The target is a transcription factor zinc-finger domain-containing protein from Paenibacillus.

Target sequence: MEDKMDFICPVCGYDELKQPPYDEKGNESFDVCLCCGFEFGVDDMLFTFEAYRKEWLSNGAKWFFANIQSDNWSVDDQLKNIEKIKPMYTPYNRRKR

Starting binder, a nanobody (VHH) numbered sequentially along its chain: QVQLVESGGGLVQAGGSLRLSCVVSGSGFDSNVLGWYRQAPGKQRELVAAIISEHQIVYVDSVKGRFTISKDNAKKTVYLQMNSLKPEDTADYFCNLRNRRDPDDQVWGQGTQVTVSS

A model of the two together, with the target as the first chain:
Amino acid sequence: MEDKMDFICPVCGYDELKQPPYDEKGNESFDVCLCCGFEFGVDDMLFTFEAYRKEWLSNGAKWFFANIQSDNWSVDDQLKNIEKIKPMYTPYNRRKR
Amino acid sequence: QVQLVESGGGLVQAGGSLRLSCVVSGSGFDSNVLGWYRQAPGKQRELVAAIISEHQIVYVDSVKGRFTISKDNAKKTVYLQMNSLKPEDTADYFCNLRNRRDPDDQVWGQGTQVTVSS
């Protein structure tokens, strides 16, 4: 049994990433979140998580890969998952400011 | 202009194998998401597998361990190796090329029929 809470997208709260977006040393996964389309290691050079989220929400919160979207999916419920993210792989692993 | 041509479908007994091919002509093979989808009669088209990037491949749960998506960059060809086929795998199989940043910007092939007899 594995704890899946560590596999949360810091942009949109999608909680089934196959690995953490950044490892404990801060190395980027280069995975693409299948929900919001953020590529960890690429888009973080151009956007903060918050800026990308705002744009994604304003465009209707479209799934990048809608084929896996569940029938009862709620963007508001998914966004609550962002509160669960451990500090280890969000604020200090983004691009330098 | 981008065109996708699938081949390799056919009739096979349950437990058998098939390998589908999709040849991409034109531009965009290297820069887009490459995928296989399927559609059974009367049902909606559903994802089977996709190469999201050089580092990321996705399968739906029902085909994990049985199907393998791969590509040959030199031939601009995407493959779907289908092993341990089941009657529920019967469908038209479609190749898809999709822009990661704009999922509405996509191209479909004409499809190739796979029929799995029990």

Every statement about binding, like every structure described here, comes from prediction rather than measurement.

Engineered into CDR2 of the starting design, the A50W mutation leaves predicted binding about the same. The nanobody cannot be placed reliably on the target with either the small alanine or the bulky tryptophan, so there are no contacts to compare. Ala50 is retained.

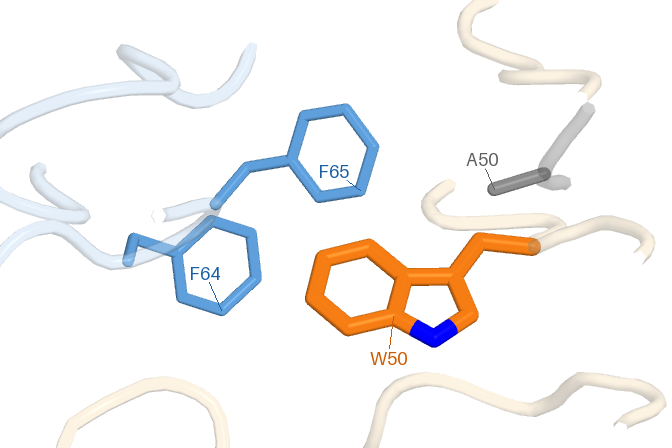
Close-up of A50W, with the old side chain in gray, the new one in orange and target residues Phe64 and Phe65 in blue. The close-ups each come from a single predicted structure, whose polar contacts are dashed; the text goes by what most predictions agree on, which may be fewer bonds.

S53T within CDR2 favors predicted binding. The serine design has no reliable binding geometry, whereas Thr53 lies in light contact with target Phe30 and Val32. Threonine keeps the hydroxyl and adds a methyl group, which may suit these nonpolar neighbors or steady the loop, although so marginal a contact explains little. This variant becomes the best design so far.

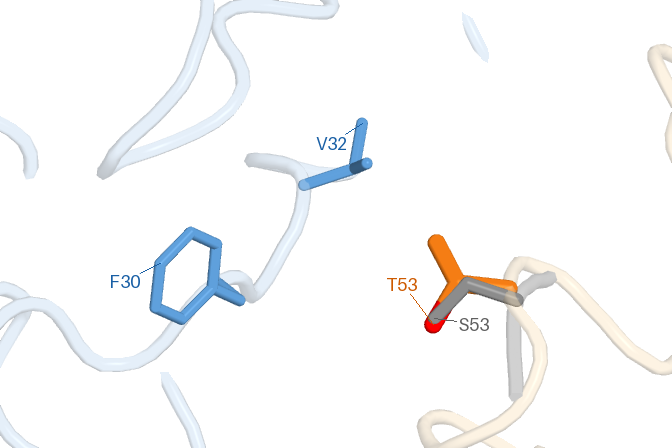
S53T with target Phe30 and Val32.

The I52L variant is predicted to bind the target less well. In CDR2, Ile52 rests against a hydrophobic patch formed by target Val32, Leu34, Phe64 and Phe65. Leucine keeps most of this packing but loses target Leu34. Because the two side chains are isomers, the position of the branch probably determines the fit. Ile52 stays.

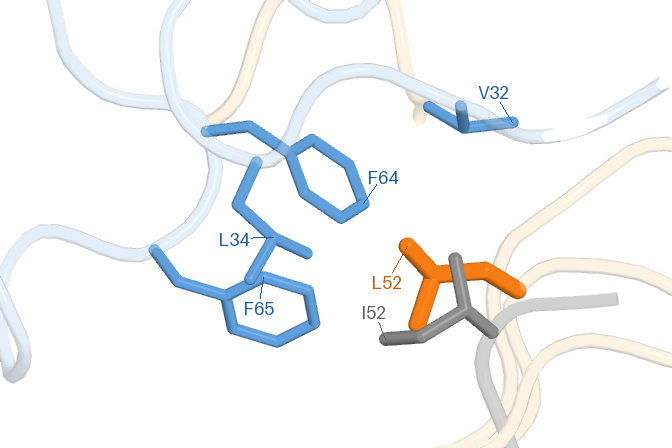
I52L with target Val32, Leu34, Phe64 and Phe65.

Introduced into the best design so far, the R101V mutation loosens predicted binding. Arg101 in CDR3 forms a salt bridge with target Asp43, while the short, uncharged valine makes no lasting contact with the target. Loss of the charge pair is the likely cost, and Arg101 is kept.

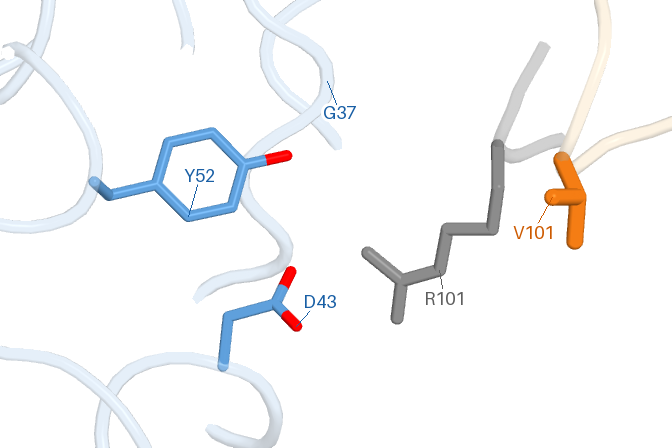
R101V with target Gly37, Asp43 and Tyr52.

Q56Y within CDR2 strongly disfavors predicted binding. Gln56 lies against target Asp31 and hydrogen bonds to the backbone of target Val32. With tyrosine, the nanobody no longer has a well-defined position on the target. A rigid aromatic ring presumably cannot reproduce the backbone contact of the slender amide. The mutation is dropped.

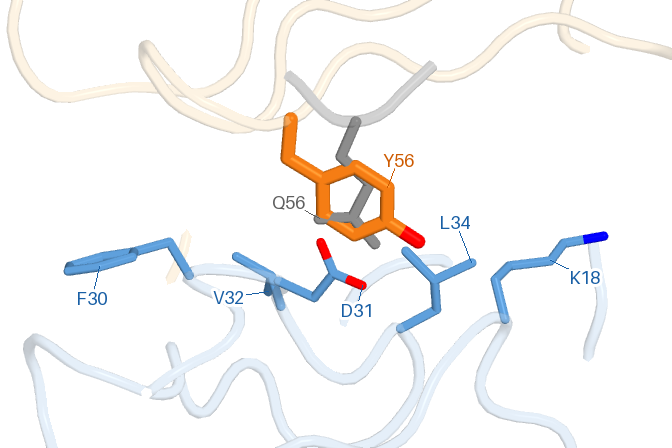
Q56Y with target Lys18, Phe30, Asp31, Val32 and Leu34.

The V58I variant is predicted to bind the target better. Val58 in CDR2 only grazes target Leu34, whereas isoleucine packs against both Leu34 and Phe65 of the target. The added carbon appears to extend the side chain into the hydrophobic patch while preserving its beta branching. V58I is carried forward with S53T.

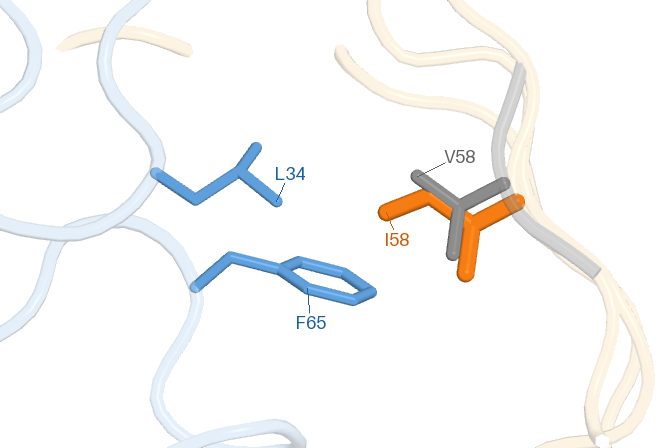
V58I with target Leu34 and Phe65.

Built into this new background, the R101K mutation weakens predicted binding. Lysine preserves the salt bridge to target Asp43, but the neighboring binder residue Arg100 loses its packing against target Val32. Taken with the valine result, this suggests that position 101 benefits from the reach and broad guanidinium group of arginine as well as its charge. Arg101 remains.

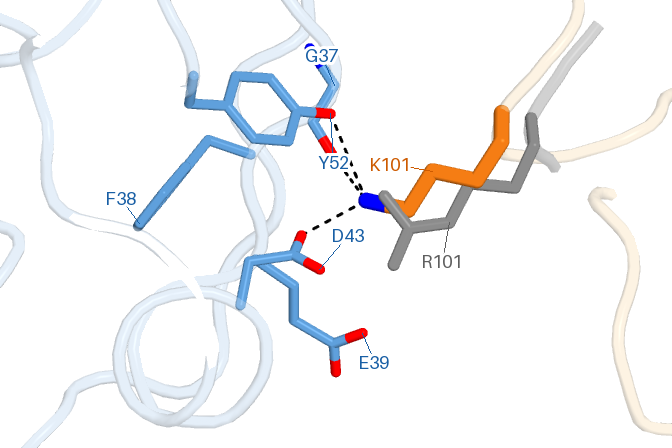
R101K with target Gly37, Phe38, Glu39, Asp43 and Tyr52.

P103K within CDR3 disfavors modelled binding. Pro103 sits against target Phe64, whereas lysine only brushes target Lys62 and Trp63. Elsewhere, binder Val33 also loses target Phe64, and binder Arg98 exchanges its contacts with target Phe65 and Asn67 for a hydrogen bond to the Phe64 backbone. Binder Gln56 gains packing against target Val32, but the poorer coverage of the aromatic rings seems to outweigh these gains. Pro103 is retained.

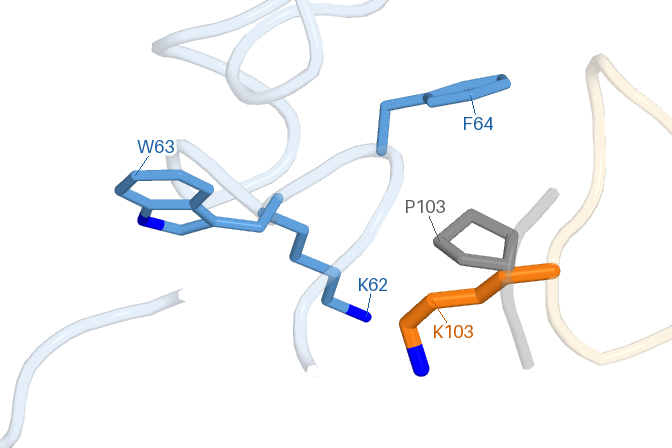
P103K with target Lys62, Trp63 and Phe64.

The R100K variant is expected to bind the target more weakly. Arg100 in CDR3 packs against target Val32 and Phe64, hydrogen bonds to the backbone of target Gly37 and pairs with target Glu39. Lysine keeps only the salt bridge and the Phe64 contact. Binder Gln56 and Arg98 shift their contacts as in the preceding variant, and binder Pro103 loses target Phe64. Charge alone appears insufficient here, and Arg100 stays.

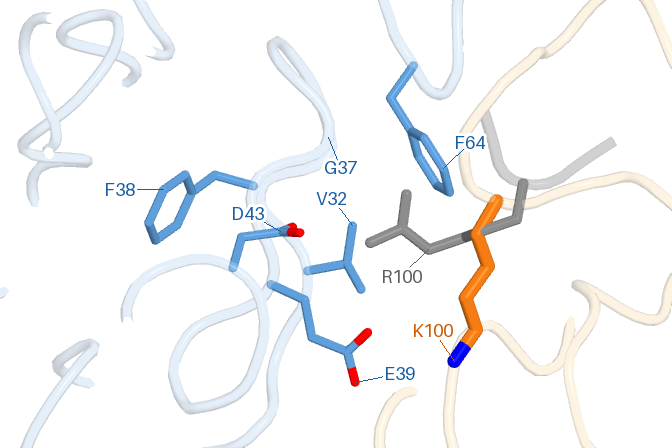
R100K with target Val32, Gly37, Phe38, Glu39, Asp43 and Phe64.

Engineered into the best design so far, the N99F mutation tightens predicted binding. Neither asparagine nor phenylalanine at this CDR3 position makes a persistent target contact, and binder Ile52 loses its packing against target Phe64. The contacts therefore do not explain the gain, although an effect on loop conformation is possible. N99F is carried forward.

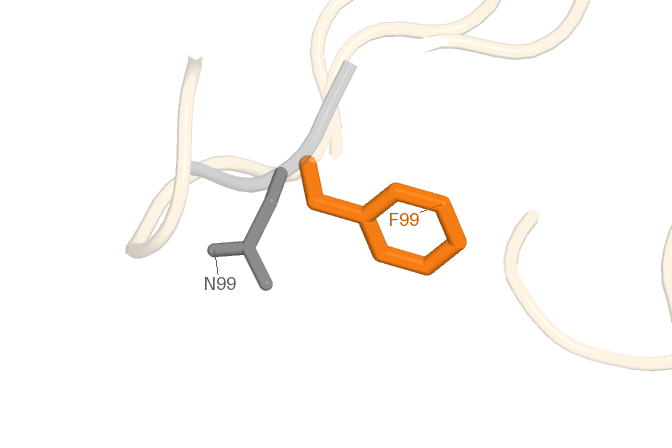
N99F, with no target residue near enough to be drawn.

A50N within CDR2 strongly disfavors predicted binding. Both alanine and asparagine lie against target Phe65, but the variant lacks a salt bridge that binder Arg101 makes with target Glu39 in the best design so far. A larger, polar amide may be costly to bury against the phenyl ring and may shift the binder enough to disturb CDR3. Ala50 is kept.

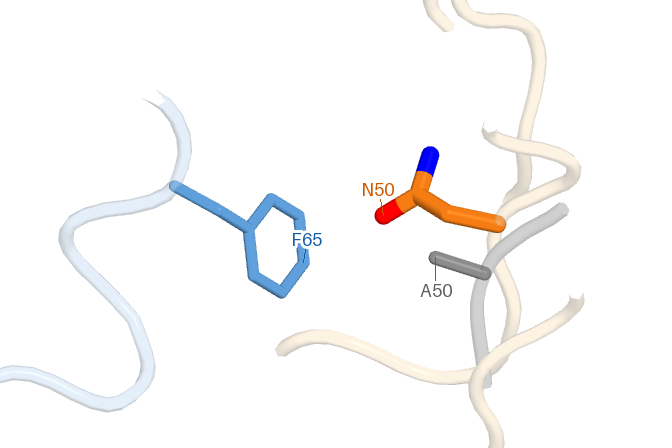
A50N with target Phe65.

The H55R variant is predicted to bind the target about as well as the best design so far. In this background, neither histidine nor arginine at this CDR2 position engages the target consistently, so the added positive charge seems to find no partner. His55 is retained.

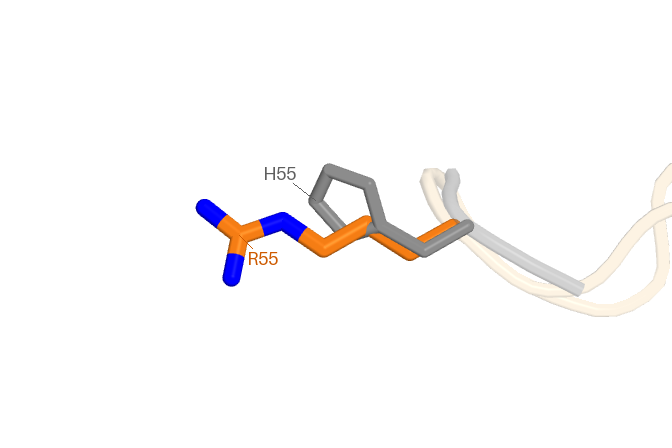
H55R, with no target residue near enough to be drawn.

Introduced into CDR1, the D30S mutation preserves predicted binding. Neither the binder's Asp30 nor its serine replacement holds a stable contact with the target, which is consistent with the negative charge mattering little here. The mutation is not carried forward.

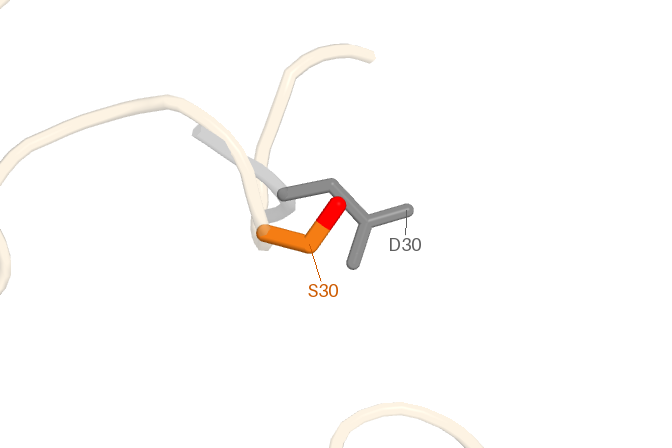
D30S, with no target residue near enough to be drawn.

R100M within CDR3 disfavors computed binding. Methionine can mimic the aliphatic stem of arginine and still meets target Phe64, but it gives up the packing with target Val32, the hydrogen bond to target Gly37 and the salt bridge to target Glu39. Binder Arg101 also loses Glu39. The polar head of Arg100 thus appears to contribute alongside its stem, and the arginine is kept.

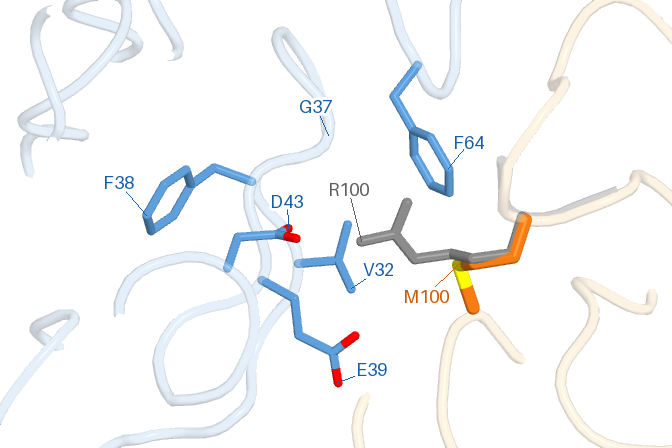
R100M with target Val32, Gly37, Phe38, Glu39, Asp43 and Phe64.

The R100Y variant is predicted to bind the target less well. Tyrosine reproduces much of what arginine does, packing against target Val32 and Phe64 and hydrogen bonding to the backbone of target Gly37, and binder Val33 gains contact with target Phe65. However, neither position 100 nor binder Arg101 now forms a salt bridge with target Glu39. The lysine, methionine and tyrosine variants together suggest that this site rewards charge, hydrogen bonding and packing in combination. Arg100 remains.

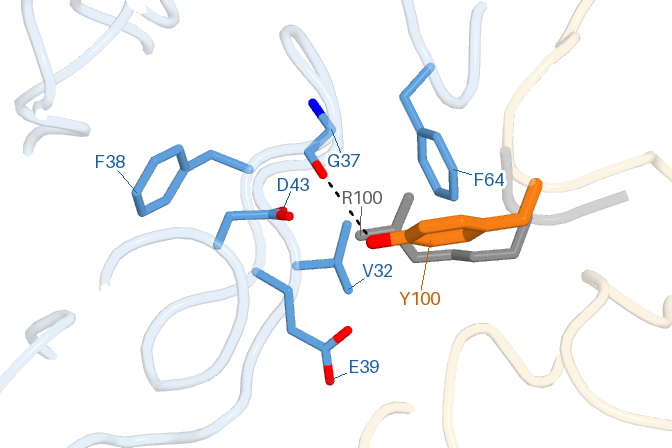
R100Y with target Val32, Gly37, Phe38, Glu39, Asp43 and Phe64.

Built into the best design so far, the T53S reversion loosens predicted binding. Thr53 lightly contacts target Phe30 and Val32, while serine reaches only Phe30, and the salt bridge between binder Arg101 and target Glu39 is lost. The result agrees with the earlier forward mutation and suggests that the methyl group helps seat the binder despite its modest direct contact. Thr53 stays.

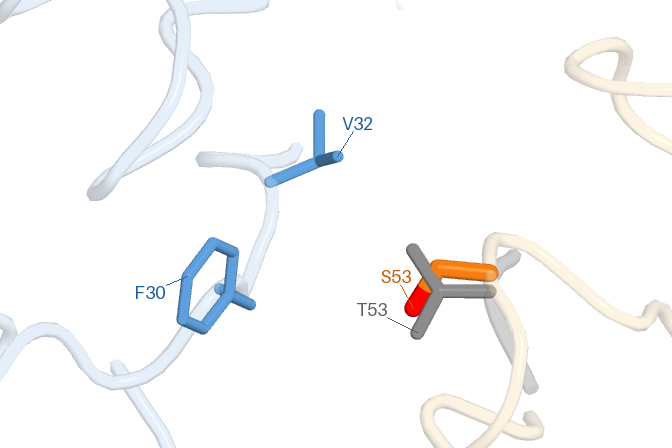
T53S with target Phe30 and Val32.

R98M within CDR3 favors predicted binding. Arg98 packs against target Phe65 and hydrogen bonds to target Asn67. Methionine forgoes that hydrogen bond but lies against both Phe64 and Phe65 of the target. Unlike binder Arg100 and Arg101, this arginine has no acidic partner on the target, so a flexible nonpolar side chain probably suits its aromatic surroundings better. R98M is carried forward.

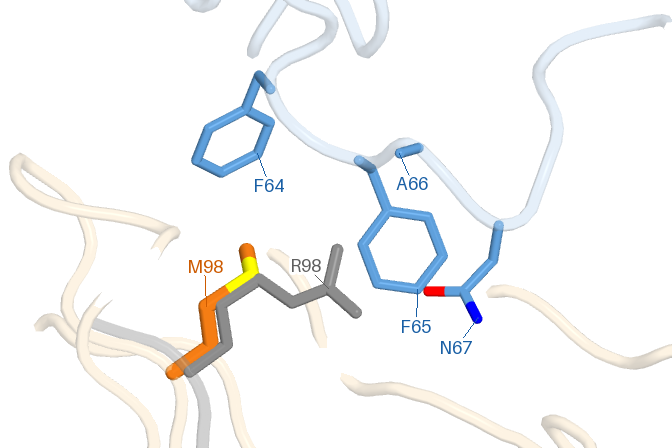
R98M with target Phe64, Phe65, Ala66 and Asn67.

The Q56R variant is predicted to bind the target far more weakly. Arginine forms a salt bridge with target Asp31 and packs against target Lys18 and Leu34, but the hydrogen bond from Gln56 to the backbone of target Val32 disappears, as does the packing of binder Ile52 against that valine. As with tyrosine, a larger residue seems to disrupt the close approach of CDR2, and the new charge pair does not compensate. Gln56 is retained.

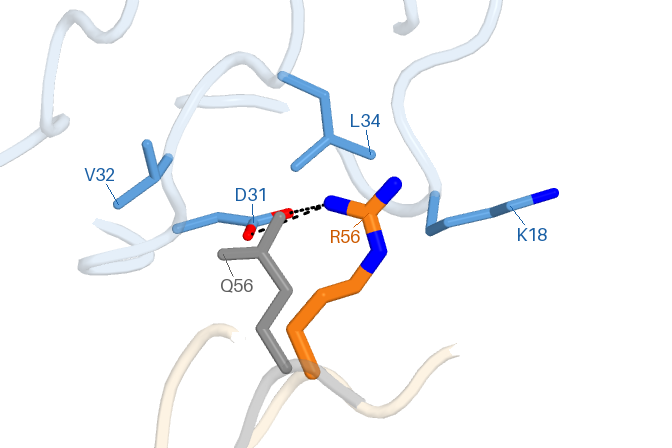
Q56R with target Lys18, Asp31, Val32 and Leu34.

Engineered into CDR1 of the best design so far, the V33T mutation weakens predicted binding. Val33 packs against target Phe64, whereas threonine only skims target Phe64 and Phe65. The two side chains are similar in shape, so the likely cause is the exchange of a methyl for a hydroxyl beside the aromatic rings. Val33 is kept.

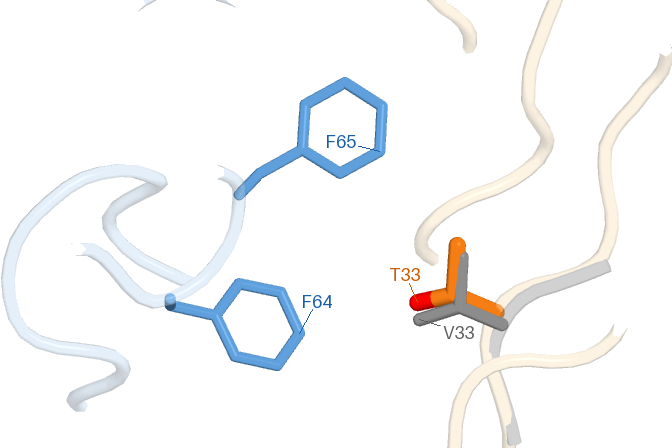
V33T with target Phe64 and Phe65.

The best design overall carries S53T, V58I, R98M and N99F. It is predicted to bind far better than the starting nanobody, and its interface is modelled with confidence.

Final sequence: QVQLVESGGGLVQAGGSLRLSCVVSGSGFDSNVLGWYRQAPGKQRELVAAIITEHQIIYVDSVKGRFTISKDNAKKTVYLQMNSLKPEDTADYFCNLMFRRDPDDQVWGQGTQVTVSS

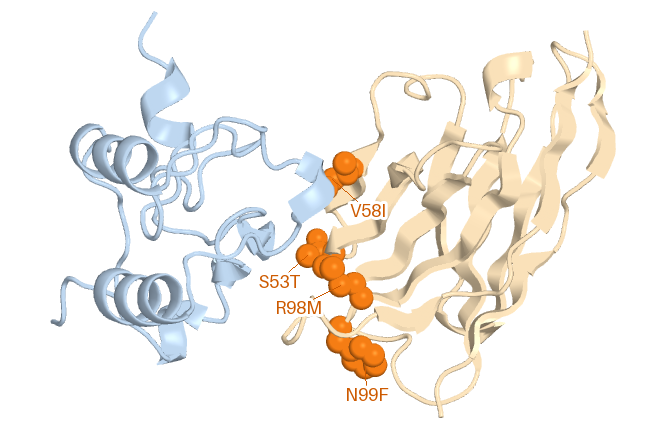
The whole final complex, with the target in pale blue, the binder in pale orange and the side chains that differ from the start as orange spheres.

The predictions favor a binder that covers the target's Val32, Leu34, Phe64 and Phe65 with closely fitting nonpolar side chains. In this nanobody, those are Val33, Ala50, Ile52, Ile58, Met98 and Pro103, joined by the untested framework residue Leu47. Shape matters, with isoleucine preferred to leucine at binder position 52 and to valine at 58, and threonine preferred to serine at 53 on the edge of the patch. Binder Phe99 is also favored, for reasons the contacts do not reveal.

Around this patch, the predictions favor specific polar partners. Binder Arg100 and Arg101 pair with target Glu39 and Asp43, Arg100 also reaches the backbone of target Gly37, and binder Gln56 hydrogen bonds to the backbone of target Val32. In the final model, binder Tyr37 hydrogen bonds to target Asn67, and binder His55 to the backbone of target Ser29 and Phe30, although Tyr37 is untested and H55R is neutral in an earlier background.

The changes to avoid in the binder, according to the predictions, are above all bulky replacements for Gln56 and asparagine at position 50, followed by polar or charged side chains at positions 33, 98 and 103 and substitutes for Arg100 or Arg101, even lysine.